Student: The target is the E3 ubiquitin-protein ligase DZIP3 from Pectinidae: MASKYLPSRETTYFARLSKLVVDVFCDILREVLKAKVPPPGLTAILQSQRVQLSNNLENRQRHVLYPAGGVFVGTLKDLDFTLLYRLVRHIQGINIPPHQNGWGKTPDTADRSLSANIDRLRIQRNEAYGHLPTASLSDSDFHSRWSLIRQSVLEIERDALTGDTYVTAVYGLLTVSMDPEAQKKYIEKLEKQHKVDLEVRGQCFTKCLTIIDLVCEYLSKS

The starting minibinder is: MSEEEQLLSILREFVKNPDYKLKIEEEEDDVVFRLSSDDEVREVRIPDDDVETIVLRVLERVKAAN

The predicted pose of the binder on its target:
């Protein structure tokens, strides 16, 4: 069903969720990074931790941070969600301890730590990707997801940031009106983020297979 | 036992014993290394973000042993 070109309540709900994921989630991670690694220190930390950070990044991400083997010359706005998430997770000394189940896993409902709420945002982004084929959400799905996102954003903002900028943005998106062109724009931006995420995961997996083949070759020569 | 040690153990058994099959699959958030025979299944689950680092450590360990 190709309803994403015809506006409805359900496609408007999905467009609101898409805007929230594309705009607000990235901005929150950028602000958390800025709060934990103030701008005068970011370039120095990226340089001093280059080896271990590079080991946790794929080639495209390394090229963004270390163009031509050099120094990061961009801004945090140049970084997509996946790269921001990996930086928040992997920068040594950032003082964001892993939640009880560990980074990348579904947090226990009772775990309200900063890392747990960051992983809840990642999970909500991934679940939004699952709705791209229909580009729609039911009323109950939208409000359920909105409620979960609001709580995670509130807690991140309370724990790591100042003010209420992002929780206010989440409330504003609850009822935002979007013409068909705006809806299409945000859904397409979400599709682009999904494609990038799939490429990164596929490249990591292919490299893993190559390394495993080599390990097995060494073990055979014993 | 760490994920690194578990993975190395599975790979040693795979290479040593032809009755075992190794299956490597990417799942939603993990890479799963599954060693199986008629009698048993052994599994190591490694988060996507950790797998490259862990397999490289295993590679360096086996290179150093040679």
């Amino acid at each position: 069903m190709a309803s994403k070109y015809l506006p409805s309540r359900e496609t408007t709900y999905f467009a609101r969720l898409s805007k929230l994921v594309v705009d607000v989630f990235c901005d929150i991670l950028r602000e958390v990074l800025k709060a934990k690694v103030p701008p005068p220190g970011l370039t120095a930390i990226l340089q001093s931790q280059r080896v271990q950070l590079s080991n946790n990044l794929e080639n495209r991400q390394r090229h963004v941070l270390y163009p031509a083997g050099g120094v990061f010359v961009g801004t945090l706005k140049d970084l997509d969600f996946t790269l921001l998430y990996r930086l928040v997770r992997h920068i040594q000394g950032i003082n964001i301890p892993p939640h009880q189940n560990g980074w990348g896993k579904t947090p226990d409902t009772a775990d309200r730590s900063l890392s747990a709420n960051i992983d809840r945002l990642r999970i909500q982004r991934n679940e939004a990707y699952g709705h791209l084929p229909t580009a729609s959400l039911s009323d109950s799905d939208f409000h359920s997801r909105w409620s979960l996102i609001r709580q995670s954003v509130l807690e991140i903002e309370r724990d790591a940031l100042t003010g209420d900028t992002y929780v206010t943005a989440v409330y504003g998106l609850l009822t935002v009106s979007m013409d068909p062109e705006a809806q299409k724009k945000y859904i397409e931006k979400l599709e682009k983020q999904h494609k990038v995420d799939l490429e990164v995961r596929g490249q990591c997996f292919t490299k893993c297979l190559t390394i495993i083949d080599l390990v097995c070759e060494y073990l055979s020569k014993s | 036992m760490s994920e690194e040690e578990q993975l190395l153990s599975i790979l040693r058994e795979f290479v040593k014993n032809p009755d075992y099959k190794l299956k490597i699959e990417e799942e939603e958030d993990d890479v799963v290394f599954r060693l199986s025979s008629d009698d048993e299944v052994r599994e190591v689950r490694i988060p996507d973000d950790d797998v490259e680092t862990i397999v490289l450590r295993v590679l360096e360990r086996v290179k150093a042993a040679n």

Tutor: All structures and binding outcomes here are computed predictions, not measurements.

Student: In the first trial, is the interaction likely to be reinforced by the binder mutations p.Glu25Thr/p.Val55Ser?

Tutor: No, likely left as is, so the starting design remains the reference. Val55, in the binder's second helix, packs against target Cys208, Ile211 and Ile212, while the smaller, polar serine keeps only Ile211. Position 25, in the first strand, only grazes target Phe205 with either side chain.

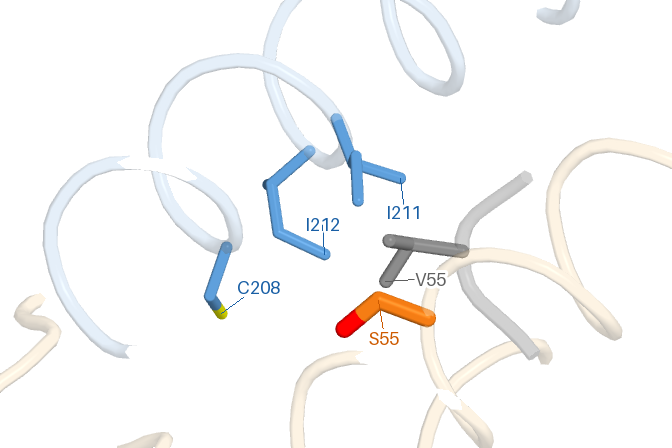
The p.Val55Ser site, with the old side chain gray, the new one orange, and target Cys208, Ile211 and Ile212 blue. Here and below, any dashes link polar atoms that lie close in one sampled model; only those that persist from model to model count as bonds in the text.

Student: Does p.Val55Glu/p.Val62Leu improve predicted binding, or is it a liability?

Tutor: It's a severe liability, and the variant cannot be placed reliably. In the reference, both valines lie against one target helix, Val62 meeting its Val215, Tyr218 and Leu219. Since serine is tolerated at 55, burying a charge there is a plausible cause, though the larger Leu62 may contribute.

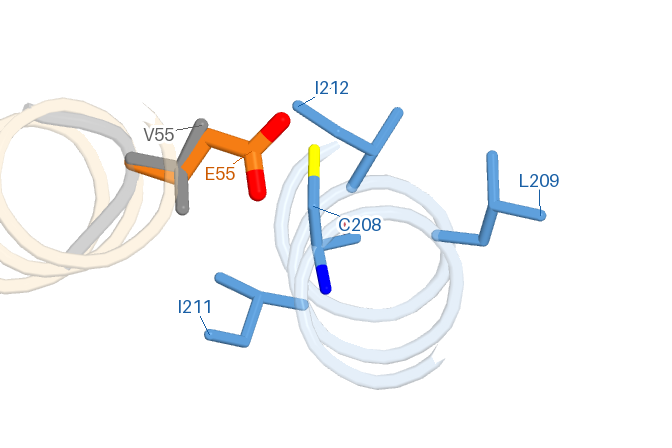
The p.Val55Glu mutation overlaid on the reference pose, near target Cys208, Ile211 and Ile212.

Student: Is p.Glu28Gly/p.Lys63Ile a predicted upgrade?

Tutor: No, more of a sidegrade, and it isn't kept. Binder loop residue 28 makes a backbone hydrogen bond to target Arg201, which survives the loss of its side chain. In the second helix, Ile63 rests against target Tyr218 as lysine does.

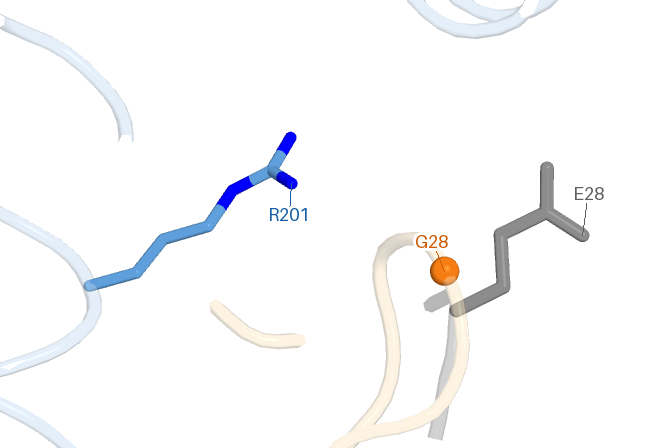
The p.Glu28Gly site beside target Arg201.

Student: What is the expected affinity change for the p.Leu11Gln/p.Val62Tyr variant?

Tutor: A large decrease, with no trustworthy bound structure. Leu11, in the binder's first helix, normally sits against target Ile212 and Val215. Glutamine may bring an unsatisfied polar group into that greasy patch, or Tyr62 may crowd target Tyr218 and Leu219. The trial cannot separate these effects.

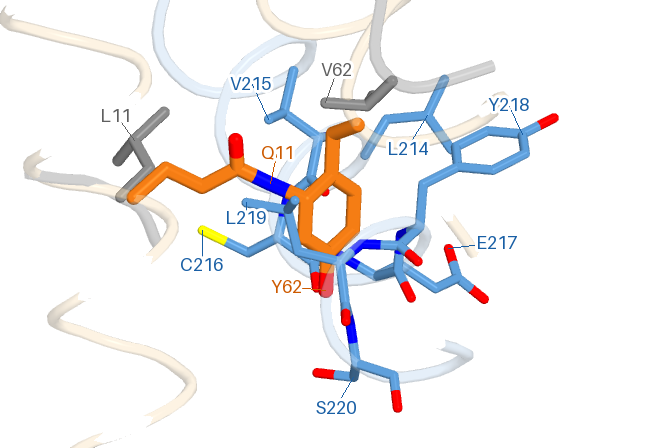
The p.Leu11Gln/p.Val62Tyr variant overlaid on the reference pose, along target Leu214 to Ser220.

Student: Is the interaction likely to be reinforced by p.Glu25Thr/p.Val51Ala?

Tutor: No, likely unchanged, and the reference stays. Binder residues 25 and 51 only brush target Phe205 and Cys208, respectively, before and after. Binder Phe33 loses its packing against Cys208, apparently at little cost.

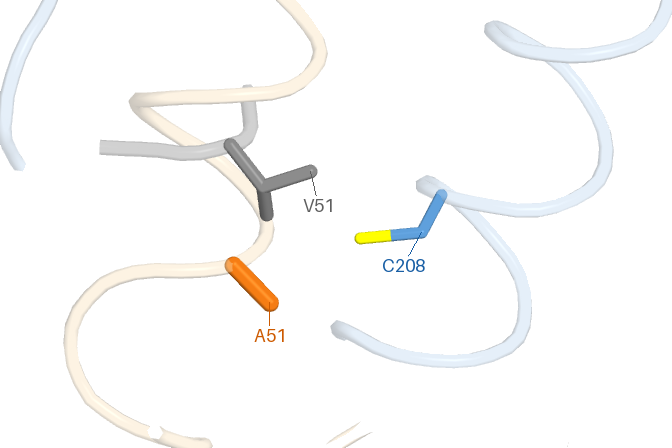
The p.Val51Ala site beside target Cys208.

Student: Does p.Asp49Ile/p.Asp50Tyr improve modelled binding, or is it a liability?

Tutor: It's a liability. Both aspartates, early in the binder's second helix, form salt bridges with target Arg89, and Asp49 also pairs with target Arg86. Removing both charges beside these arginines may explain the loss, but the variant's placement is too uncertain to reveal its contacts.

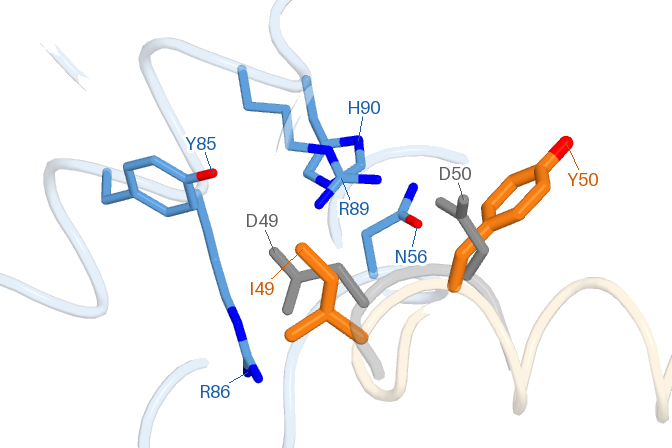
The p.Asp49Ile/p.Asp50Tyr variant overlaid on the reference pose, near target Tyr85, Arg86 and Arg89.

Student: Is p.Glu28Gly/p.Asp49Met an upgrade?

Tutor: Yes, a predicted upgrade, and it becomes the reference. Met49 gives up the aspartate's salt bridges, packs against target Tyr85 and Arg122, and makes a backbone hydrogen bond to target Arg86. Gly28 now only skims target Arg201. Elsewhere, binder Asp29 gains contact with target Asn126, while binder Glu26 leaves Arg201 and binder Thr53 loses its hydrogen bond to target Asn56.

Flexible methionine plausibly suits the aromatic ring and the arginine's hydrocarbon stem. Gly28 appears in an earlier neutral pair, which points toward Met49 without isolating it.

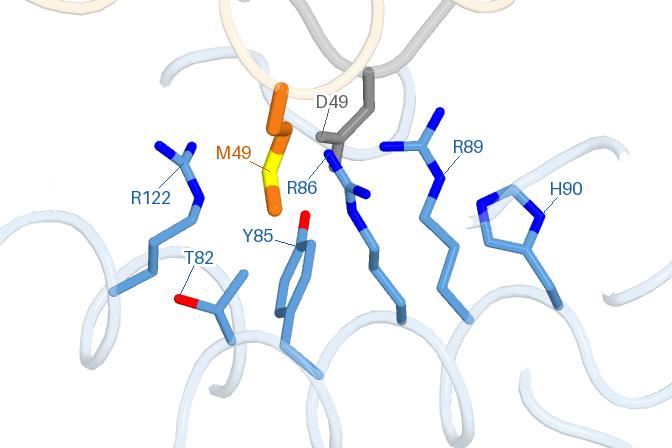
The p.Asp49Met site among target Tyr85, Arg86, Arg89 and Arg122.

Student: What is the expected affinity change for p.Glu26Asp/p.Leu56Gln?

Tutor: A decrease. Binder residue 26 still meets target Phe205, but polar Gln56, in the second helix, hardly reaches target Ile211, which leucine packs against. Binder Asp29 also loses a salt bridge to target Arg201, and binder Val55 its packing with target Cys208. Poorer hydrophobic packing may be responsible, although the shorter Asp26 could matter too.

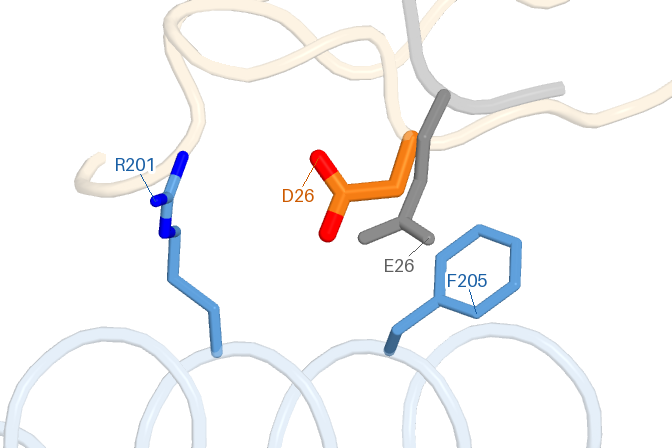
The p.Glu26Asp site beside target Arg201 and Phe205.

Student: Is the interaction likely to be reinforced by p.Thr53Gln/p.Lys63Ile?

Tutor: Yes, likely reinforced, and both mutations join the reference. Thr53, in the second helix, hydrogen-bonds to the backbone of target Asn55. The longer glutamine bonds to the backbone of target Asn56 instead and also packs against that residue. Ile63 keeps the contact with target Tyr218, as in its earlier neutral pairing, so glutamine's reach seems the likelier explanation.

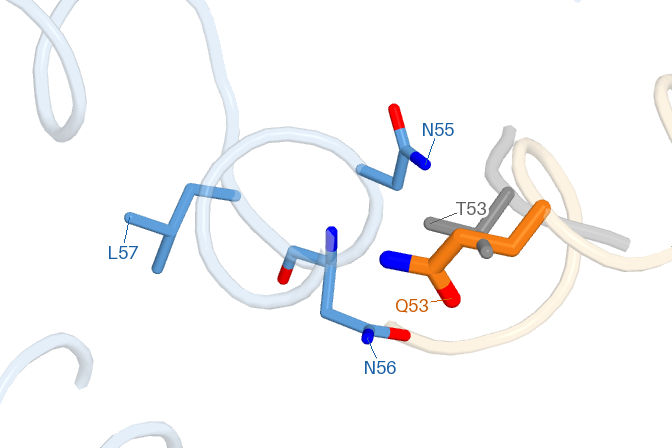
The p.Thr53Gln site beside target Asn55, Asn56 and Leu57.

Student: Does p.Ser37Asn/p.Met49Asp improve predicted binding, or is it a liability?

Tutor: It's a major liability, leaving no dependable binding mode. Ser37, in the binder's second strand, has no stable target contact, so suspicion falls on losing Met49's packing against target Tyr85. Yet the starting design accommodates Asp49, so the contacts don't explain a drop this large.

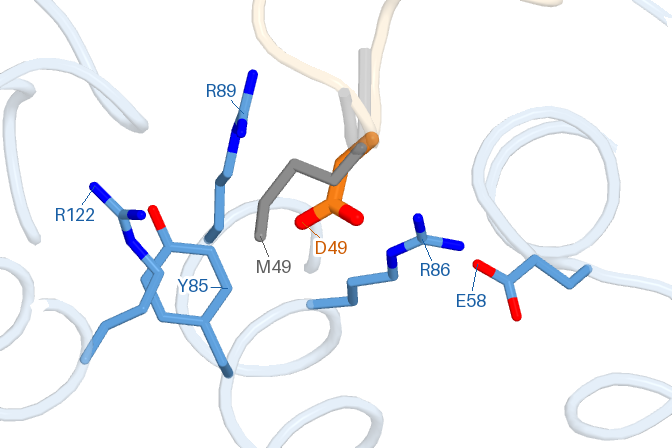
The p.Met49Asp mutation overlaid on the reference pose, near target Tyr85, Arg86, Arg89 and Arg122.

Student: Is p.Leu8Thr/p.Leu11Gly an upgrade?

Tutor: No, a steep predicted downgrade, with the binder's position unresolved. In the reference's first helix, Leu8 covers target Leu219, and Leu11 covers target Ile212 and Val215. Both replacements remove hydrophobic surface and favor helices less than leucine does, so the interface and the fold may both suffer.

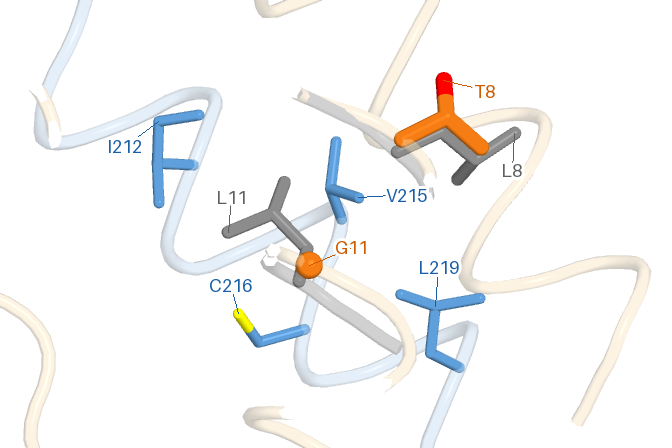
The p.Leu8Thr/p.Leu11Gly variant overlaid on the reference pose, near target Ile212, Val215, Cys216 and Leu219.

Student: What is the expected affinity change for p.Glu26Pro/p.Asp48Met?

Tutor: An increase, making this the reference. At the start of the second helix, Met48 forfeits the aspartate's salt bridge to target Arg201, but still lies against that arginine and also reaches target Phe205. Pro26, in the first strand, retains contact with the same ring. Nonpolar neighbors probably suit phenylalanine better than carboxylates do, though neither mutation can be credited alone.

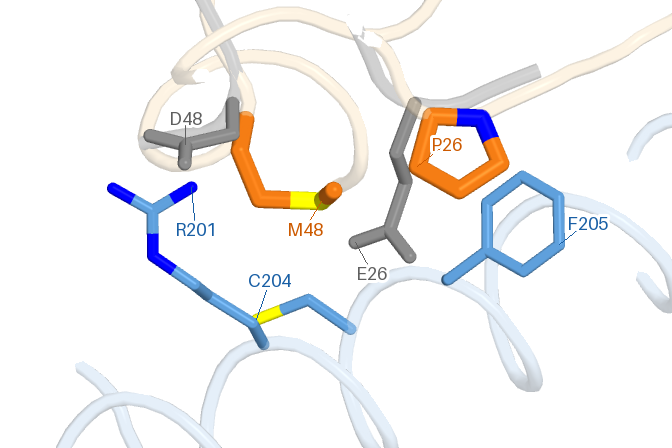
The p.Glu26Pro/p.Asp48Met sites around target Arg201, Cys204 and Phe205.

Student: Is the interaction likely to be reinforced by p.Leu11Tyr/p.Met49Tyr?

Tutor: No, likely undermined. Tyr49 trades packing with target Tyr85 and Arg122 for Thr82, Arg86, Val200, Arg201 and Cys204, and hydrogen-bonds to target Asp197. Tyr11 keeps target Ile212 but swaps Val215 for Cys216. Meanwhile, binder Leu8 loses target Leu219, binder Phe14 and Val15 lose target Cys216, and binder Asp29 comes near the like-charged Asp197. The bulky rings may shift the binder, disrupting more useful packing than they add.

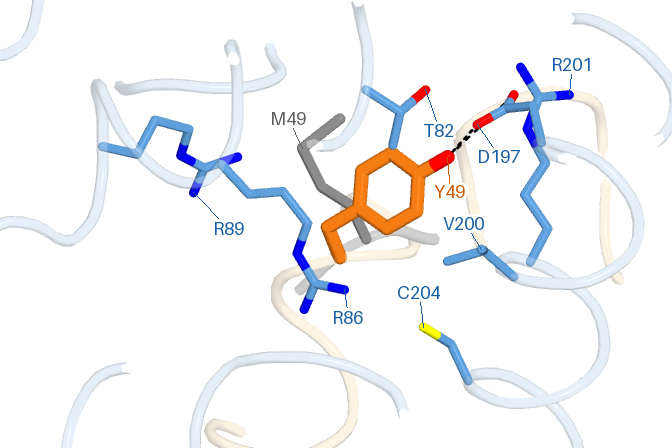
The p.Met49Tyr site among target Thr82, Arg86, Asp197, Val200, Arg201 and Cys204.

Student: Does p.Lys16Ala/p.Arg42Ile improve computed binding, or is it a liability?

Tutor: Neither; it's neutral, and the reference stands. Binder positions 16, in the first helix, and 42, in the third strand, make no lasting contact with the target before or after mutation.

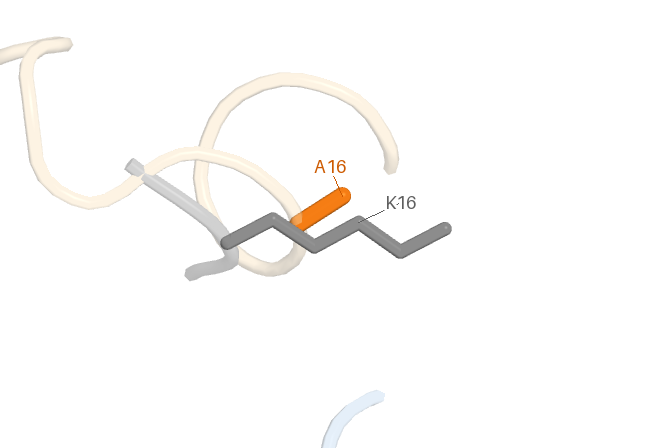
The p.Lys16Ala site, with no target residue near enough to draw.

Student: Is p.Glu25Ile/p.Leu59Ser a predicted upgrade?

Tutor: No, more of a sidegrade, and it isn't carried forward. Leu59, in the second helix, packs against target Ile211, Leu214, Val215 and Tyr218, whereas serine merely grazes Ile211 and Val215. Ile25 loses a faint contact with target Phe205. Binder Leu8 also loses target Leu219, and binder Leu11 and Val58 lose Val215. The contacts don't explain why this costs so little.

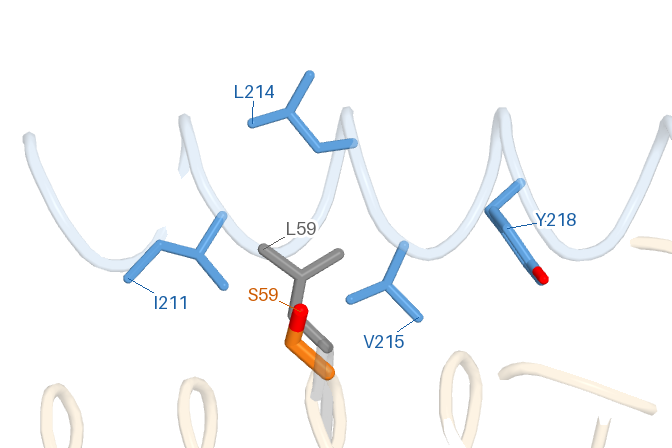
The p.Leu59Ser site beside target Ile211, Leu214, Val215 and Tyr218.

Student: Which design is best overall?

Tutor: The one carrying p.Glu26Pro/p.Glu28Gly/p.Asp48Met/p.Asp49Met/p.Thr53Gln/p.Lys63Ile. It is predicted to bind far better than the start, with a confidently modelled interface.

Its sequence is: MSEEEQLLSILREFVKNPDYKLKIEPEGDDVVFRLSSDDEVREVRIPMMDVEQIVLRVLERVIAAN

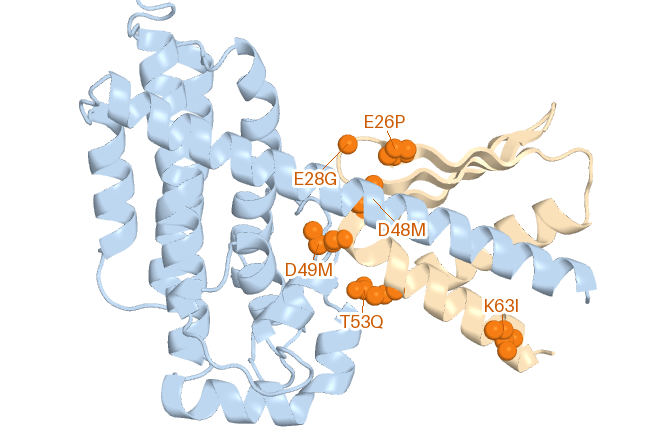
The final complex, with the target pale blue, the binder pale orange, and side chains that differ from the start as orange spheres.

Student: What does this target want from a binder?

Tutor: The predictions favor a hydrophobic face along the target helix from Phe205 to Leu219. The binder builds it mainly from Leu8, Leu11, Phe14 and Val15 in the first helix, Ile24, Val31 and Phe33 in the strands, and Val55, Leu56, Val58, Leu59 and Val62 in the second helix, although serine is tolerated at 55 or 59.

They also favor nonpolar Pro26 and Met48 together around target Phe205, flexible Met49 against target Tyr85, and a long hydrogen-bonding Gln53 beside target Asn55 and Asn56. The best design retains acidic residues facing basic ones, including Asp29 with target Arg122 and Arg201, Asp50 with target Arg89, and Glu52 with target Lys207.

The cautions all come from paired mutations, so they are inferences. The predictions disfavor a charge at binder position 55, polar replacements at 8 or 56, a tiny, polar or aromatic residue at 11, extra bulk at 62, tyrosine or a return to aspartate at 49, and removing the acids at 49 and 50 together.